Researcher: The target is a bacterial protein containing a transcriptional coactivator p15 (PC4) C-terminal domain: MAEFTFNIEEHLLTLSENDKGWTKELNRVSFNGAEAKWDIRTWSPDHTKMGKGITLTNEEFKTILDAFRK

The starting binder is a nanobody: DVQLVESGGGLVQPGGSLRLSCAASESISSVYTLAWYRQGPGEQRELVAVIIMEDYEIYADSVKGRFTISRDNAKNMVYLLMSNLRPEDTAVYYCNRRARGPWGQGTQVTVSS

Here is the predicted structure of the unmutated complex.
């Protein structure tokens, strides 16, 4: 029986935090053991529960970085 | 899991320089975010510098122009070159990719006249 898993492998930024301690963060997250992707998502204070979010490939994230690089 | 061990701290006078080192237990070529954090006495741990993907560097405002983060994938090392040190830079410095631990022992930097 396959179970959904996730692992926050790297953390870059905390973008915001609400009054209940949930954070919106930019991390690298592995889903179901796959290679980690860039991920913007809300998280419970202990990071055991994930809210809604969106992933970016390395290429998409580099496009964002390059837009601001001088 | 990659373990990171900090070294290179010490006692230095204001205006002095130090280079901190972070040795990784495994290859860091596929680790895209590597950062230095610091925690002063009675303070929360704060981000000092991060190197992203290979060469995109972000610095805390308090250290811009004085600190340089770098990485050497061949040696599995991350460095923090600190110059023009100030008393407020006094802290235990940590190298990490997750910001939430596990943390190493860190390396103490003390800037005192």
């Amino acid at each position: 029986m396959a179970e959904f898993t996730f692992n926050i492998e790297e953390h870059l930024l905390t973008l915001s935090e609400n009054d209940k301690g949930w954070t919106k963060e930019l991390n690298r997250v592995s889903f179901n053991g796959a290679e980690a992707k860039w991920d913007i998502r809300t998280w419970s204070p202990d990071h055991t529960k994930m809210g809604k979010g969106i992933t970016l490939t390395n290429e998409e994230f580099k496009t964002i970085l390059d837009a601001f690089r001088k | 899991d990659v373990q990171l061990v900090e070294s290179g701290g010490g006692l230095v006078q204001p205006g002095g320089s130090l280079r901190l080192s972070c040795a990784a237990s495994e290859s860091i070529s596929s680790v895209y975010t590597l950062a230095w954090y610091r925690q002063g006495p009675g303070e929360q741990r704060e981000l000092v510098a991060v190197i992203i993907m290979e060469d995109y560097e972000i610095y805390a405002d308090s250290v811009k122009g004085r600190f340089t983060i770098s990485r050497d994938n061949a040696k599995n090392m991350v460095y923090l070159l600190m110059s023009n040190l100030r008393p407020e830079d006094t802290a235990v410095y940590y190298c990490n990719r997750r910001a939430r631990g596990p943390w190493g022992q860190g390396t103490q930097v003390t800037v005192s006249s």

With each chain numbered sequentially, where do they meet?

Modeller: The nanobody's CDR loops cover the target's strand around Glu9 to Leu12, nearby Trp38, and a helical face from Asn58 towards Arg69. All structures and outcomes here are computational predictions, plausible but not measured. Each variant is compared with the parent, the best design so far.

Researcher: What do the replacements T33H, D55A and R98H do together?

Modeller: Thr33 in CDR1 hydrogen-bonds to target Glu10 and touches Leu12, Asp55 in CDR2 pairs with Arg69, and Arg98 in CDR3 bonds to Glu9's backbone. The variant is superior by the score and becomes the parent. The histidines preserve their positions' contacts, while Ala55 loses the salt bridge. Binder His98 adds packing on Glu10 and Tyr56 gains a hydrogen bond to Asp66, which may help, but no single replacement can take the credit.

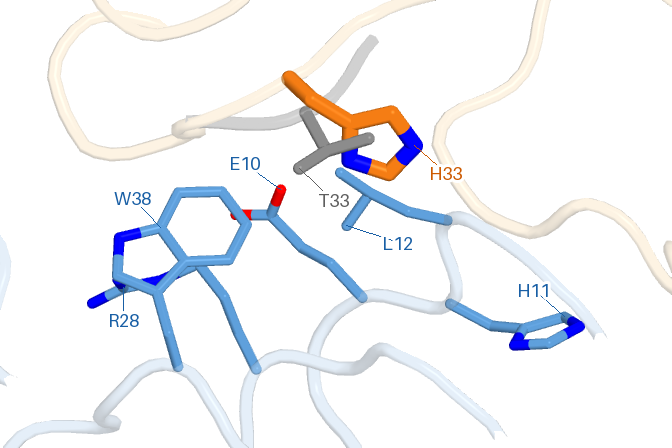
T33H beside target Glu10 and Leu12, with the old side chain gray, the new one orange and target residues blue. Each close-up shows one of several predicted models, with close polar atoms joined by dashes; only those that persist from model to model count as bonds in the text.

Researcher: And Y56W?

Modeller: Tyr56 lies against target Lys62, Leu65, Asp66 and Arg69, hydrogen-bonding to Asp66. By the score, tryptophan is inferior. It keeps only Leu65 and Arg69, suggesting that the larger ring cannot replace tyrosine's shape and hydroxyl.

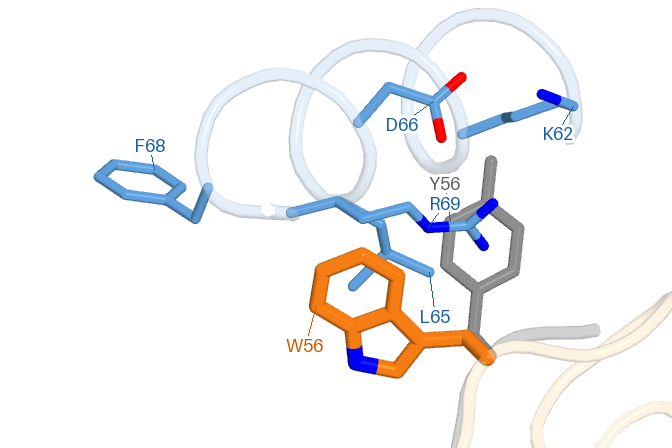
Y56W with target Lys62, Leu65, Asp66 and Arg69.

Researcher: What about A55E?

Modeller: Ala55 only grazes target Arg69. Glutamate proves superior by the score, giving a new parent. It forms a salt bridge and a backbone hydrogen bond with Arg69, which apparently outweigh repulsion from nearby Asp66.

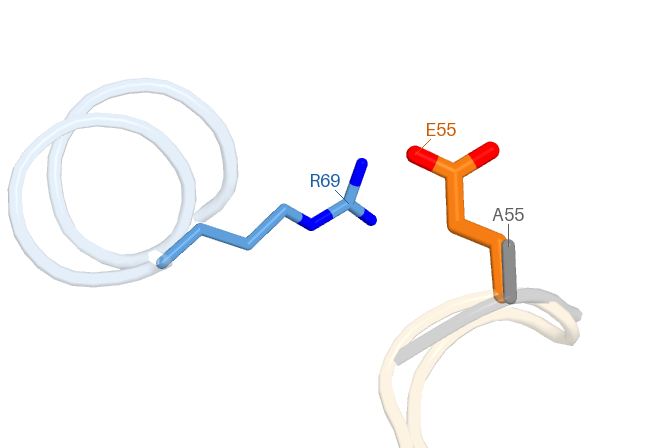
A55E with target Arg69.

Researcher: How does I52R fare?

Modeller: Ile52 in CDR2 rests on target Trp38. The variant is far inferior by the score, and the model cannot place it reliably. A long, charged side chain probably suits this hydrophobic patch poorly.

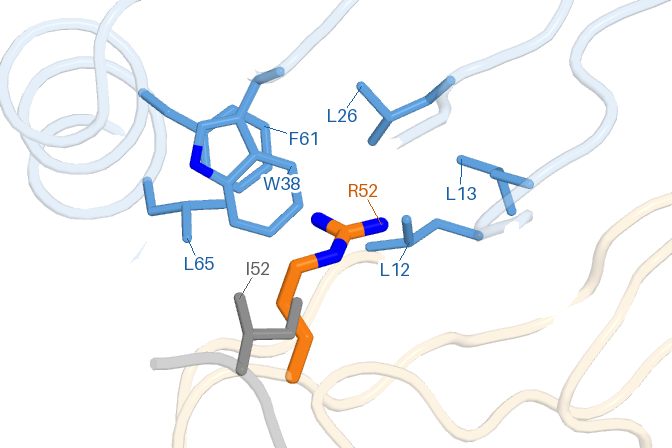
I52R near target Leu12, Trp38, Phe61 and Leu65.

Researcher: Suppose we combine Y32A, H33T and A99S?

Modeller: Tyr32 contacts target Arg28, Trp38 and Asn58, His33 holds Glu10 and Leu12, and Ala99 lies on His11. This combination scores as far inferior. Ala32 loses Asn58, and Thr33 keeps its hydrogen bonds but stops packing on Glu10, while Ser99 bonds to His11. Removing the rings may leave the interface underfilled, though their effects aren't separated.

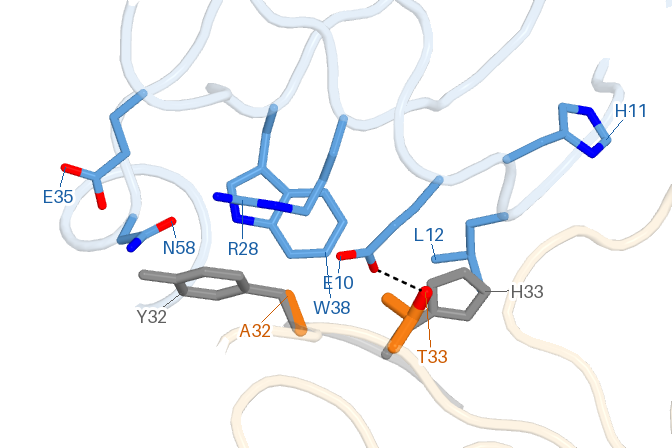
Y32A and H33T with target Glu10, Arg28, Trp38 and Asn58.

Researcher: What happens with R100Q?

Modeller: Arg100 in CDR3 forms a salt bridge with target Glu25 and hydrogen bonds with His11 and His47. The score is essentially unchanged, so the parent stays. Gln100 touches His11 and bonds to Thr14, so the salt bridge seems replaceable.

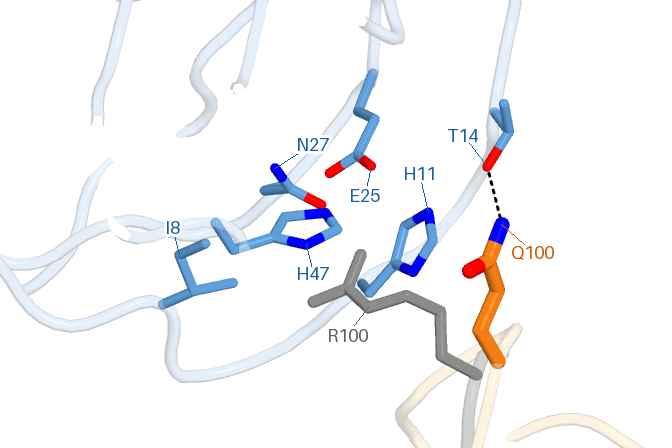
R100Q with target His11, Thr14, Glu25 and His47.

Researcher: And Y56V?

Modeller: Tyr56 spans the target helix and bonds to Asp66. Valine comes out inferior by the score. It still touches Lys62, Leu65 and Arg69, but not Asp66, probably for lack of reach and a hydroxyl. Binder Glu55 also trades its backbone bond to Arg69 for a salt bridge with Lys62.

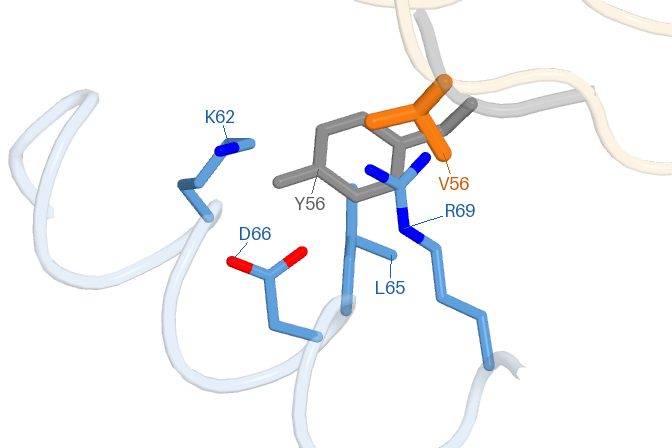
Y56V with target Lys62, Leu65, Asp66 and Arg69.

Researcher: What does A99R do?

Modeller: Ala99 sits against target His11, their backbones hydrogen-bonded. The score marks this variant as inferior. Arginine keeps both interactions and adds Leu12, so the contacts don't explain the result.

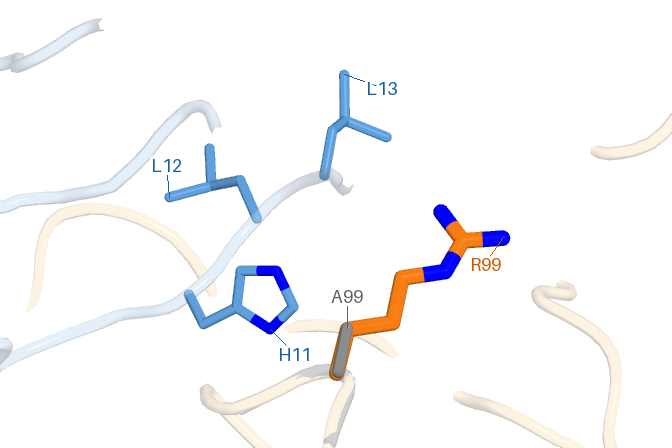
A99R with target His11, Leu12 and Leu13.

Researcher: How about H33Y?

Modeller: His33 bonds to target Glu10 through both backbone and side chain, and touches Leu12. Tyrosine is inferior by the score. The side-chain bond and packing with Glu10 disappear, although binder Arg97 gains a salt bridge there. Tyrosine's hydroxyl may lie too far out to substitute.

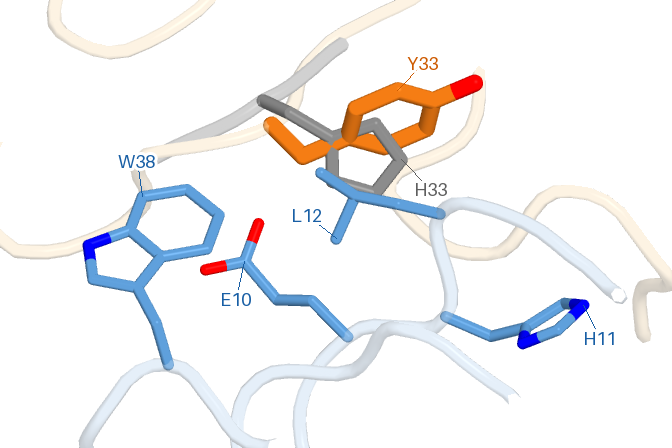
H33Y with target Glu10, His11, Leu12 and Trp38.

Researcher: And H33I with A99H?

Modeller: His33 engages target Glu10 and Leu12, and Ala99 pairs with His11's backbone. Together the replacements give an inferior score. Ile33 gains Trp38, but its side chain cannot hydrogen-bond to Glu10, and binder residues 97 and 99 both lose their backbone bonds to His11. Either loss could be responsible.

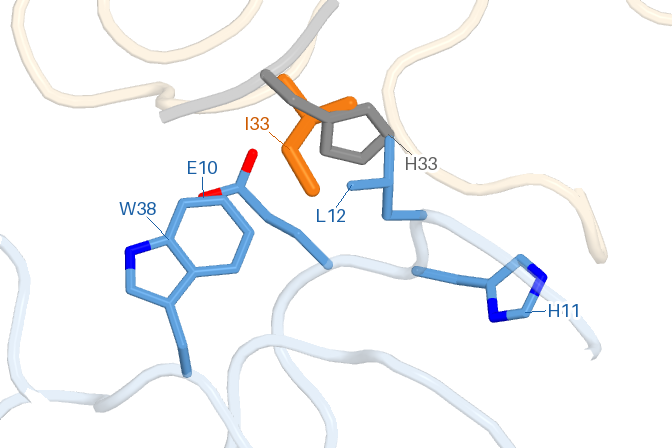
H33I with target Glu10, Leu12 and Trp38.

Researcher: What comes of E55D with H98D?

Modeller: Glu55 pairs with target Arg69, while His98 bonds to Glu9's backbone and leans on Glu9 and Glu10. By the score, the variant is far inferior. Asp55 retains Arg69, but Asp98 touches only His11, and CDR3's backbone pairing with that residue is lost. Repulsion between Asp98 and the target's glutamates is a plausible cause, though it isn't isolated.

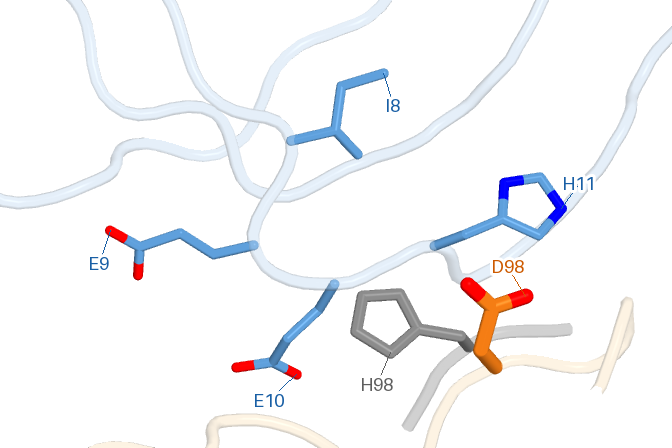
H98D with target Glu9, Glu10 and His11.

Researcher: Consider V50G, Y56F and R100S together.

Modeller: Val50 brushes target Leu12, Tyr56 covers the helix, and Arg100 reaches His11, Glu25 and His47. The result is inferior by the score. Gly50 makes no lasting contact, Phe56 keeps only Leu65, and Ser100 only His11. Binder His33 also loses its side-chain hold on Glu10. The cost is probably shared.

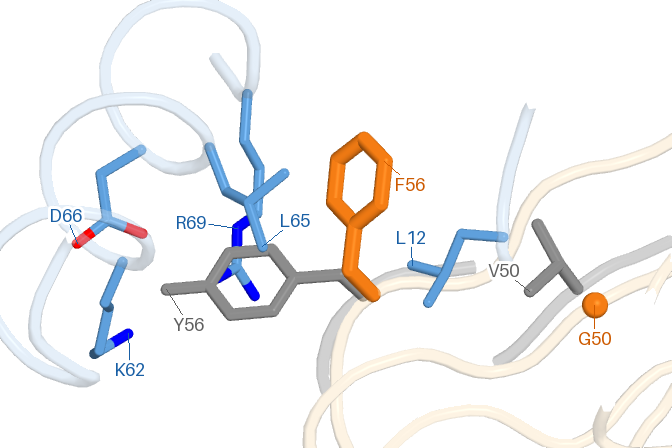
Y56F and V50G with target Leu12, Leu65 and Asp66.

Researcher: What about M53Q, Y56Q and A99H?

Modeller: Met53 nestles among target Trp38, Asn58, Phe61 and Lys62, Tyr56 lies along the helix, and Ala99 meets His11. This variant is far inferior by the score, with no dependable binding arrangement predicted. Polar glutamines may be poor partners for the nonpolar surface, but His99 could contribute too.

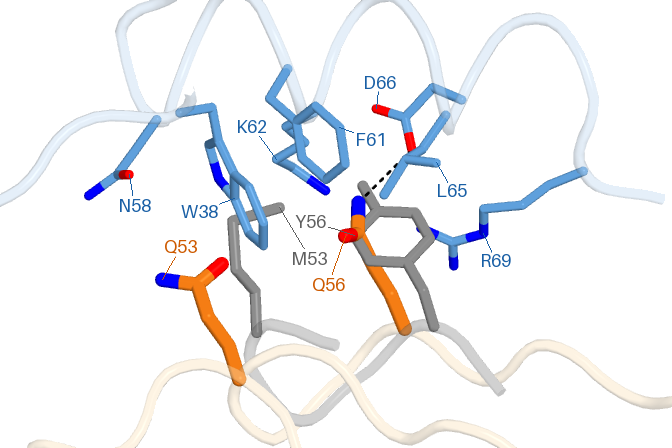
Y56Q and M53Q with target Trp38, Phe61, Lys62 and Leu65.

Researcher: And I52D?

Modeller: Ile52 supplies a nonpolar contact with target Trp38. Aspartate scores as far inferior, and its position on the target is uncertain. Taking a carboxylate out of water here is likely costly.

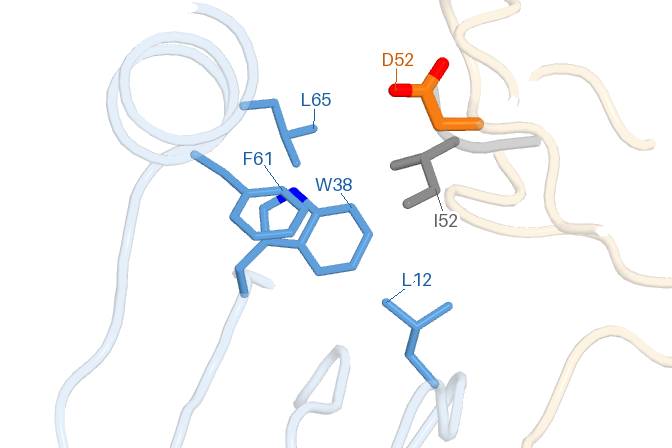
I52D, overlaid on the parent's pose, with target Leu12, Trp38, Phe61 and Leu65.

Researcher: How do V31I and R97H fare together?

Modeller: Val31 in CDR1 skims target Glu10, while Arg97 in CDR3 packs against it and pairs with His11's backbone. The variant is superior by the score and takes over as parent. Both positions keep their contacts, and binder Arg100 adds a backbone bond to His11. CDR3 may sit more snugly, but which replacement helps is unresolved.

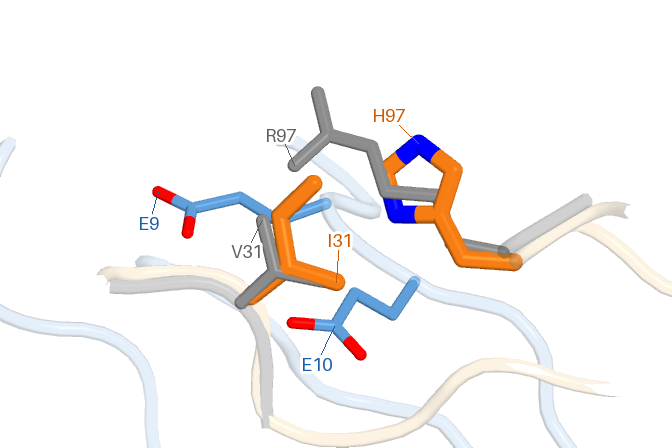
R97H and V31I with target Glu9 and Glu10.

Researcher: What does I52N do?

Modeller: Ile52 still rests on target Trp38. Asparagine is far inferior by the score, and no convincing pose emerges. Since it is neutral and similar in size to isoleucine, polarity seems the problem it shares with arginine and aspartate.

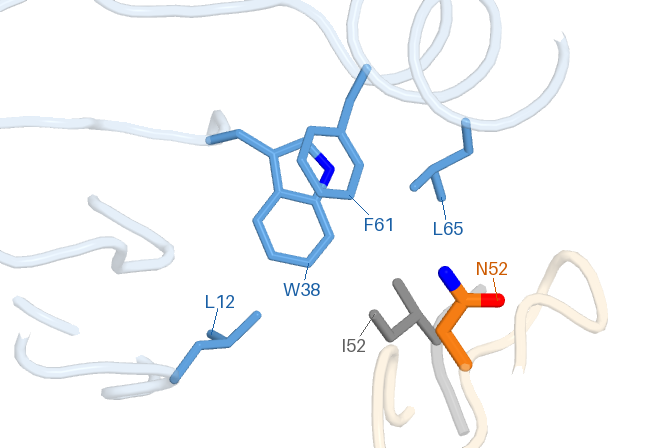
I52N with target Leu12, Trp38, Phe61 and Leu65.

Researcher: And I58F with H98S?

Modeller: Binder Ile58 in CDR2 lightly touches target Leu65, and His98 holds Glu9 and Glu10. The score puts this variant as inferior. Phe58 settles against Leu65, but Ser98 leaves both glutamates, and binder residues 97 and 100 lose backbone bonds to His11. As with aspartate, replacing His98 may loosen CDR3, though a cost from Phe58 cannot be excluded.

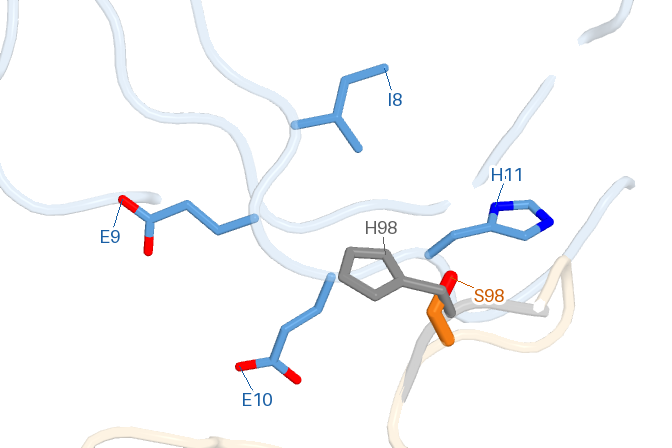
H98S with target Glu9, Glu10 and His11.

Researcher: Which design is best overall?

Modeller: The one carrying V31I, T33H, D55E, R97H and R98H. It is far superior to the start by the score, with a moderately confident predicted interface. Its sequence is: DVQLVESGGGLVQPGGSLRLSCAASESISSIYHLAWYRQGPGEQRELVAVIIMEEYEIYADSVKGRFTISRDNAKNMVYLLMSNLRPEDTAVYYCNHHARGPWGQGTQVTVSS

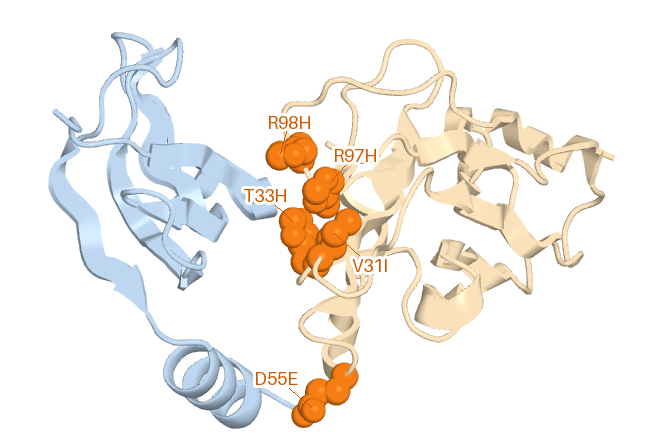
The final complex, with the target pale blue, the binder pale orange and side chains that differ from the start as orange spheres.

Researcher: So what does this target want from a binder?

Modeller: The predictions favor a nonpolar center, with binder Ile52 and Met53 against target Trp38 and binder Tyr32 alongside. On the helical side, they favor tyrosine at 56, whose ring packs while it hydrogen-bonds to Asp66, and glutamate at 55 for Arg69.

Along the target's strand, they favor a side chain at 33 that hydrogen-bonds to Glu10, as histidine does, and CDR3 backbone pairing with His11. The best design has this with His97, His98 and a small Ala99, while position 100 accepts arginine or glutamine.

They argue against polar or charged residues at 52, tryptophan or valine at 56, tyrosine at 33 and arginine at 99. Less certainly, because other replacements accompany them, they also disfavor aspartate or serine at 98 and the removal of Tyr32 or Met53.